The target was the Suppressor of fused-like domain-containing protein from Fusobacterium.

Target sequence: MIFHTYEWKEEYKPSSLMKGLELLKEKFEHYQVRENMIQKFHYYTENIDGYWVSFPIIVEKERAYFCPVLIEPFNNDLYQNLEDLQIKFLIRINTVPELKDKFIVK

Starting nanobody, numbered sequentially along its chain: QVQLVESGGGLVQPGGRLRLSCAASGFKGPILLTQWYRQSPGTERELVAAIGGRRGVTDYGDSVKGRFTISRDNAKTTVYLEMNSLKPEDTATYYCSAAYRNRFYWGRGTQVTVSS

Co-folded model of the target and the binder:
Amino acid sequence: MIFHTYEWKEEYKPSSLMKGLELLKEKFEHYQVRENMIQKFHYYTENIDGYWVSFPIIVEKERAYFCPVLIEPFNNDLYQNLEDLQIKFLIRINTVPELKDKFIVK
Amino acid sequence: QVQLVESGGGLVQPGGRLRLSCAASGFKGPILLTQWYRQSPGTERELVAAIGGRRGVTDYGDSVKGRFTISRDNAKTTVYLEMNSLKPEDTATYYCSAAYRNRFYWGRGTQVTVSS
């Protein structure tokens, strides 16, 4: 099993990032935000082969990055292919002008 | 030295087809993602198609979905874009891009012109 941390690679520009994250909502079935004092978690969710797959982006004061994918209910085949799930998410992100080519492997 | 070289562009009539190739050389490990972008004068580059990961996950920009197909050879050194049912709106410079390690690499582009 392989996954990577993808992080915003350019100078951090909160307004551009937040606009892009809002537009990204339209490319997924569900969207949810959770937060604590220092982190805001943006969950983008869609159904893949009968499983709910959530792609988290974490926004902090000076950076934004991916978290590991969440799969409900658990599916071992999808879990063994987390890298491919992250690639699918990255491609979807790159269709958004404000986000294209901003996230890259850390 | 890593290098991406696009080929296969040209002039074609509406409704026609073309096959673009992106040949990768000098990469010393796996390429995570290979993308085709296109750009018309006065616009920003837009994603056309992408392929990546061990199983060859693909996706497409909305305007080309159903008409274009991205694929790669078994050695994963060449990525293809099959372009069918071409429209004047597809006229652009097409760029190949590779996500490798911690950078995106770019080719110099190939021109596609769809015109009567």

Every structure here was modeled, and every verdict on binding is a prediction from those models, not a measurement.

The first variant, G52V with R55I in CDR2, was predicted to bind far worse than the starting template. The binder's Gly52 had only grazed target Ile87, while its Arg55 had formed a salt bridge with Asp77, packed and hydrogen-bonded against Asn81, and bonded to Asp84 through its backbone. The variant could not be placed reliably on the target, and the effects of the two swaps could not be separated.

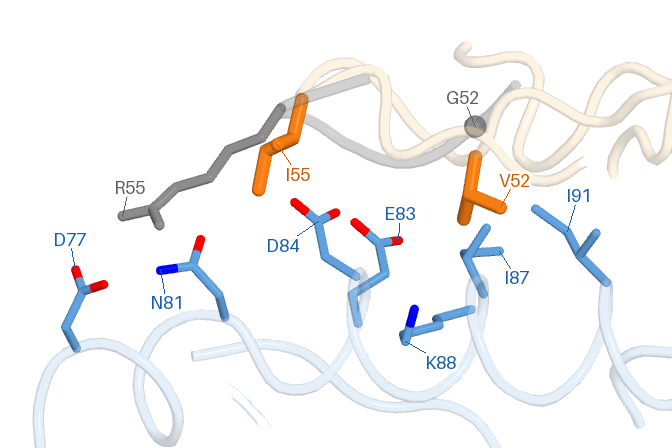
G52V and R55I laid onto the template's pose near target Asp77, Asn81 and Ile87, with old side chains gray, new ones orange and target residues blue. Dashes in these pictures mark polar contacts in a single prediction; the description keeps to bonds found in a majority of the models.

R55N alone was also predicted to bind far worse. No dependable pose emerged, but asparagine probably lacked the length and bulk with which arginine had covered target Asn81 and reached Asp77.

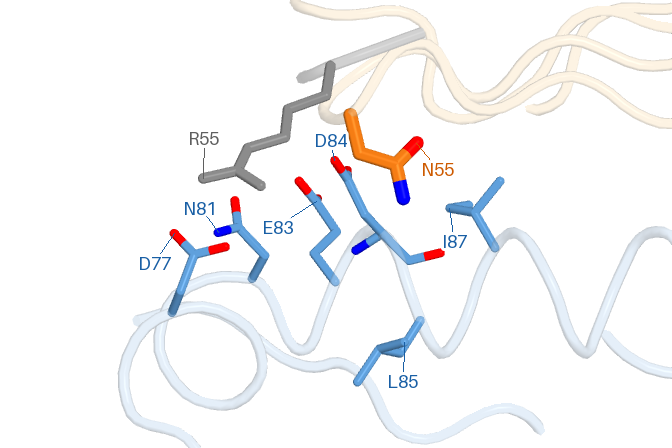
R55N laid onto the template's pose beside target Asp77, Asn81 and Asp84.

With V57N, predicted binding fell sharply. The binder's Val57 had rested against target Asp84 and Lys88, and the variant found no convincing position. A β-branched side chain may fit this stretch of helix better than asparagine does.

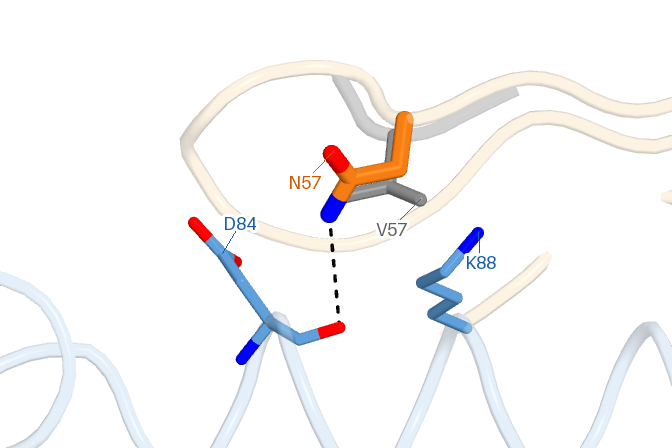
V57N beside target Asp84 and Lys88.

Pairing G52Q with the CDR3 swap R103D gave a variant predicted to bind much worse. Binder Gly52 and Arg103 had only brushed target Ile87 and Ile104, respectively, and the new model was too uncertain to interpret. Crowding at position 52 or the charge reversal at 103 could have been responsible.

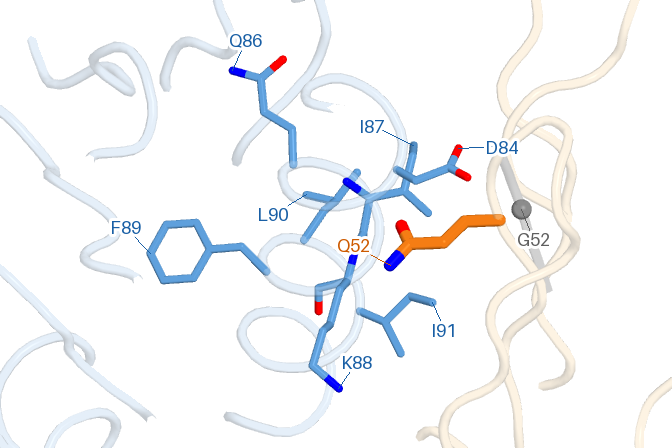
G52Q laid onto the template's pose near target Ile87, Lys88 and Ile91.

The variant carrying G53L and R55V was predicted to bind far worse. Binder Gly53 had sat at the edge of contact with target Asp84 and Ile87. Without a reliable pose the cause stayed open: leucine may have crowded the loop, and valine could not have reproduced arginine's side-chain bonds.

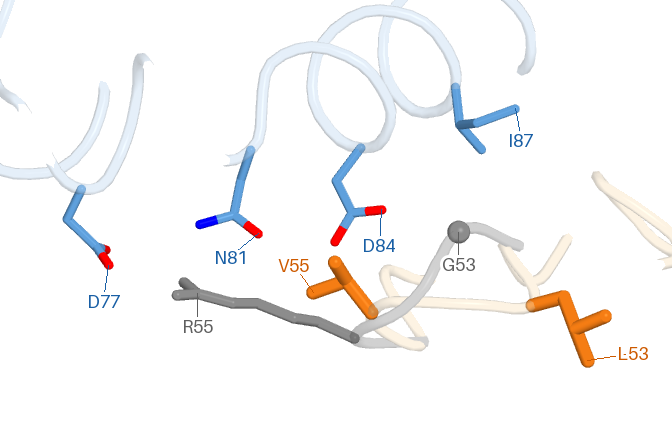
G53L and R55V laid onto the template's pose near target Asp77, Asn81, Asp84 and Ile87.

For G52L with R55A, the prediction was again much worse binding, with no settled arrangement of the complex. The pair added bulk beside target Ile87 and removed most of the side chain that had engaged Asp77 and Asn81. Either change might have been enough.

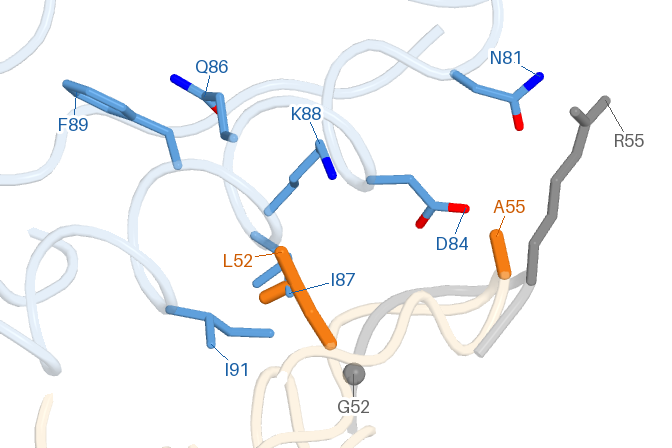
G52L and R55A laid onto the template's pose near target Asn81, Asp84 and Ile87.

R55Y with V57T was predicted to bind about as well as the template, which stayed unchanged. Binder Tyr55 gave up the salt bridge to target Asp77 and the hydrogen bond to Asn81, but lay against Asn81 and Asp84 and kept its backbone bond to Asp84. Binder Thr57, branched like valine, still touched target Lys88 and hydrogen-bonded to Asp84. Elsewhere, binder Leu33 gained contact with target Ile87, and binder Arg54 lost its bond to Asn81. The salt bridge thus seemed replaceable when other contacts compensated.

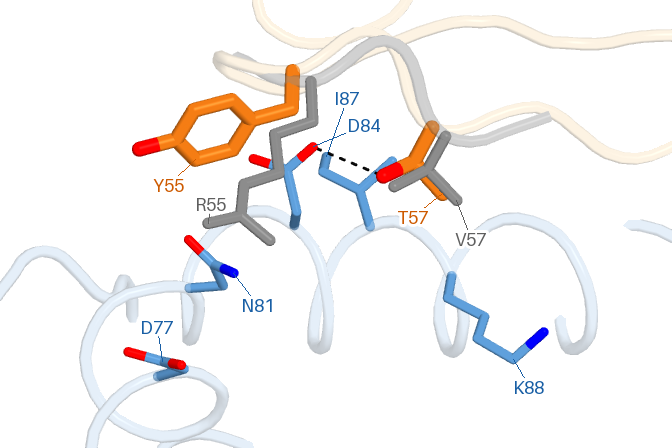
R55Y and V57T among target Asp77, Asn81, Asp84 and Lys88.

On its own, G52F was predicted to bind far worse. It yielded no trustworthy pose, but it isolated position 52. Although glycine made little contact there, its small size or backbone freedom probably let CDR2 sit close to the target helix bearing Ile87.

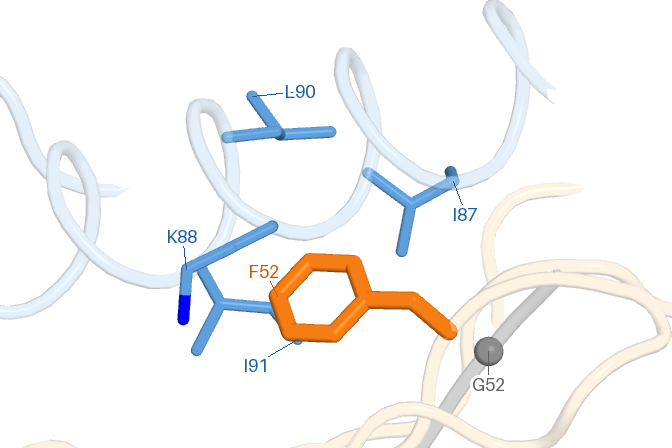
G52F laid onto the template's pose near target Ile87, Leu90 and Ile91.

The CDR1 swap L32Y was predicted to bind better, and this variant became the template. Binder Leu32 had leaned on target Val105. Tyrosine kept that contact, extended to Tyr6 and Ile87, and hydrogen-bonded to the Val105 backbone. Fuller coverage of this largely hydrophobic patch plausibly accounted for the gain.

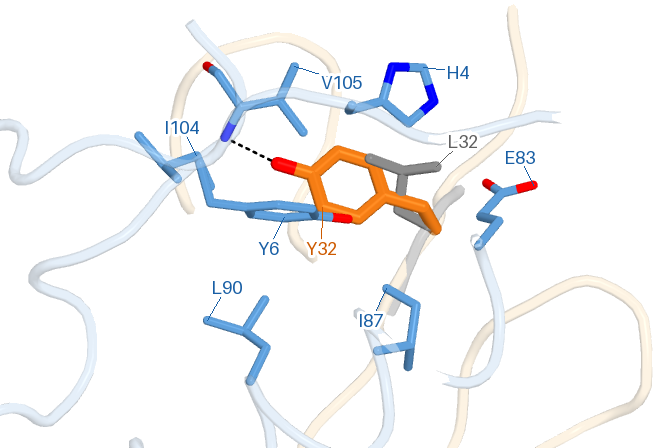
L32Y among target Tyr6, Ile87 and Val105.

Adding T58I and R103K improved predicted binding, and both swaps were carried forward. Binder position 58 made no lasting target contact before or after, and Lys103 skimmed target Ile104 just as arginine had. Binder Trp106 came to rest on target Asp101, while binder Asp59 stopped packing against target Ile91. These shifts did not clearly explain the improvement.

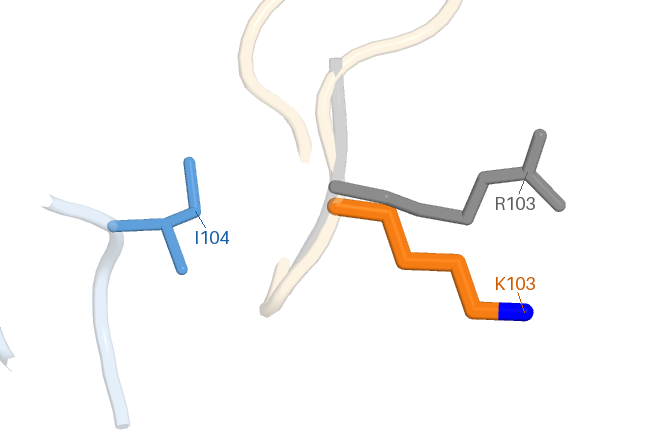
R103K beside target Ile104.

On this template, Y32W was predicted to bind far worse. Binder Tyr32 had been touching target Tyr6, Ile87, Ile104 and Val105. Tryptophan retained Tyr6 and Val105 and reached Leu90, but lost both isoleucines and the bond to the Val105 backbone. Its larger ring system may have been too bulky to settle into the patch.

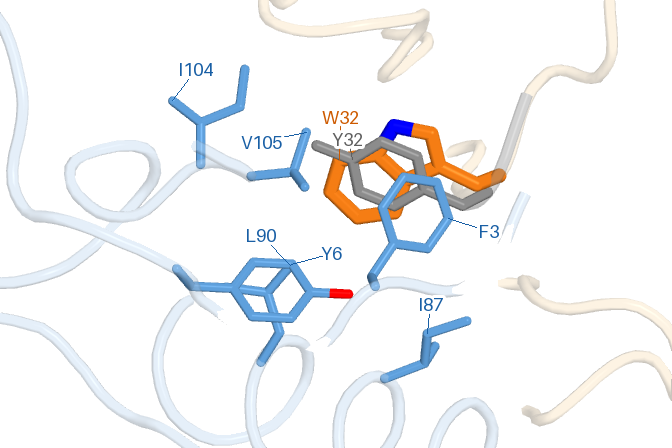
Y32W among target Tyr6, Ile87, Leu90 and Val105.

A variant combining the reversion Y32L with F104Y was predicted to bind better and took over as the template. The restored Leu32 touched target Tyr6 and Ile87 but let go of Ile104 and Val105. Binder Tyr104 preserved phenylalanine's packing against target Asp101 and Ile104 and added hydrogen bonds to Asn94 and the Phe103 backbone. Binder Asp59 also regained the salt bridge to target Arg92 seen at the start. The new hydroxyl was a plausible contributor, though neither swap was tested alone on this template.

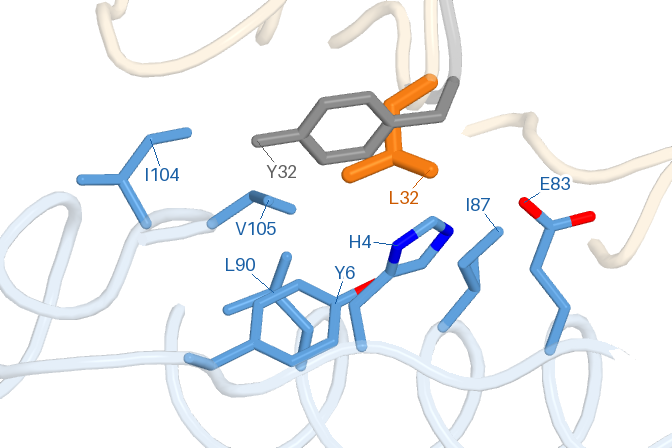
Y32L among target Tyr6, Ile87, Ile104 and Val105.

Predicted binding was much worse after K103L and Y104I. Binder position 103 lost its faint contact with target Ile104. The new isoleucine still met target Asp101 and Ile104, but could not hydrogen-bond to Asn94 or the Phe103 backbone. Binder Arg54 and Trp106 also lost their respective links to target Asn81 and Asp101. Hydrophobic packing alone may not have sufficed at position 104, although K103L could have shared the blame.

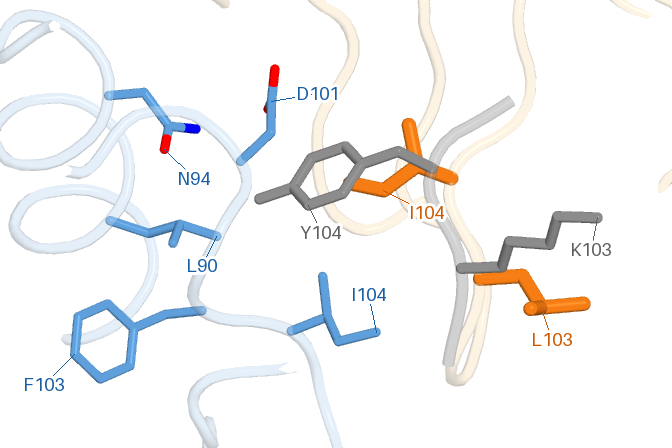
K103L and Y104I near target Asn94, Asp101, Phe103 and Ile104.

Together, G53R and Y104M were predicted to bind far worse, and no credible pose was found. Methionine lacked the hydroxyl suited to target Asn94 and the Phe103 backbone, while arginine put a long side chain where glycine had approached target Asp84 and Ile87. Either could have disturbed the fit.

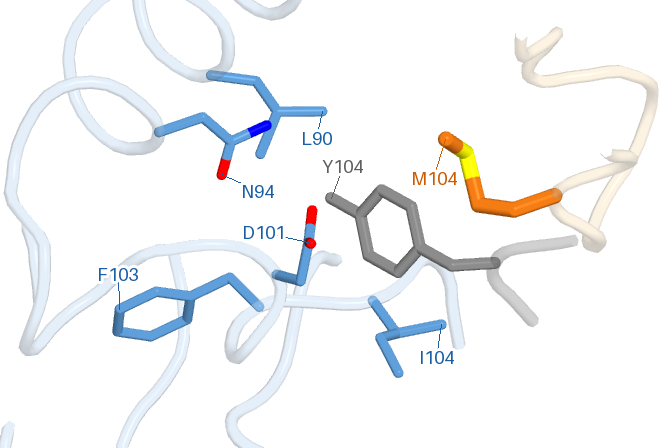
Y104M near target Asn94, Asp101 and Phe103.

The variant with R54D and V57I was predicted to bind worse. Binder Arg54 had hydrogen-bonded to target Asn81 and, through its backbone, to Asp84, whereas aspartate held no stable contact. Neighboring Arg55 lost its packing on Asn81 and its backbone bond to Asp84. Binder Ile57 added target Ile87 to valine's contacts, and binder Asp62 formed a salt bridge with target Lys27, but these gains apparently fell short. Repulsion between the new aspartate and target Asp84 may have loosened the loop.

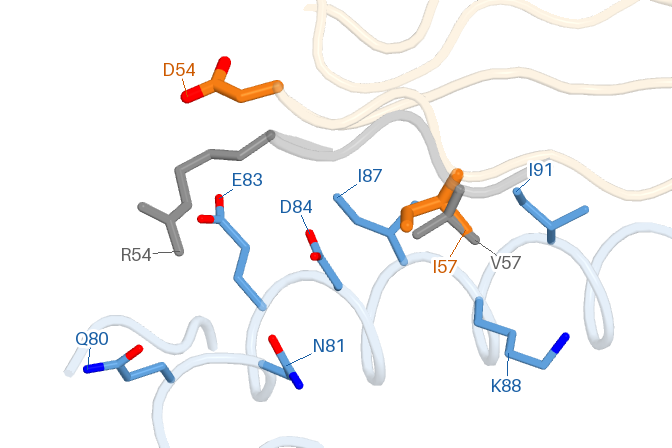
R54D and V57I near target Asn81, Asp84, Ile87 and Lys88.

G52T with D59E led to far worse predicted binding, with no reliable placement on the target. Glutamate kept the charge that binder Asp59 had paired with target Arg92, though on a longer side chain. Given G52F, losing the glycine beside target Ile87 was the likelier cause, but D59E was never isolated.

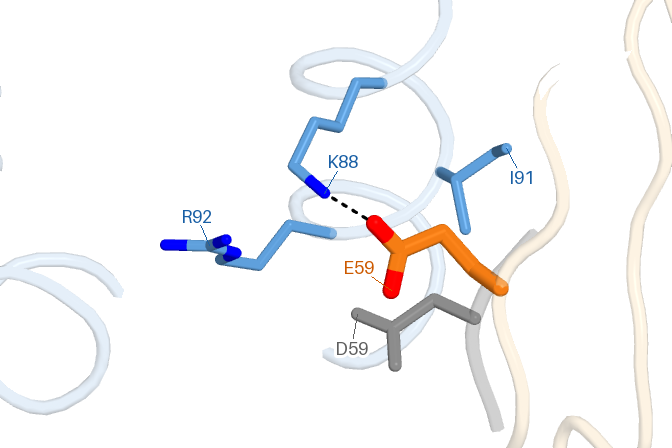
D59E near target Lys88, Ile91 and Arg92.

The best design was therefore the template produced by Y32L and F104Y. It differed from the start by T58I, R103K and F104Y and was predicted to bind far better, with moderate confidence in the modeled interface.

Final sequence: QVQLVESGGGLVQPGGRLRLSCAASGFKGPILLTQWYRQSPGTERELVAAIGGRRGVIDYGDSVKGRFTISRDNAKTTVYLEMNSLKPEDTATYYCSAAYRNKYYWGRGTQVTVSS

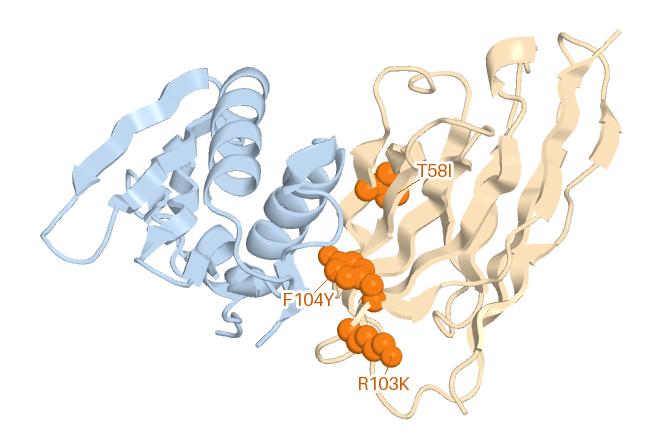
The final complex, with the target pale blue, the binder pale orange and the side chains changed by T58I, R103K and F104Y as orange spheres.

Overall, the predictions favored a binder with tyrosine at 104, where it could both pack against target Asp101 and Ile104 and bond to Asn94 and the Phe103 backbone. At binder position 32, leucine or tyrosine suited the patch around target Tyr6 and Ile87. In CDR2, they favored glycine at 52 and probably 53, arginines at 54 and 55 facing the acidic surface around target Asp77, Asn81 and Asp84, and a small β-branched residue at 57. Tyr55 with Thr57 was a comparable alternative, and Ile58 with Lys103 helped for unclear reasons.

Other contacts persisted without being tested: binder Leu33, Leu47 and Ala50 along the target helix from Leu90 to Thr95, binder Gln35 and Tyr37 bonding to target Asp101, and binder Glu44 pairing with target Lys100. The predictions most directly disfavored bulk at binder position 52, tryptophan at 32 and asparagine at 55 or 57. Paired swaps also argued, less firmly, against large residues at 53, an acid at 54, aliphatic residues at 55, and isoleucine or methionine at 104.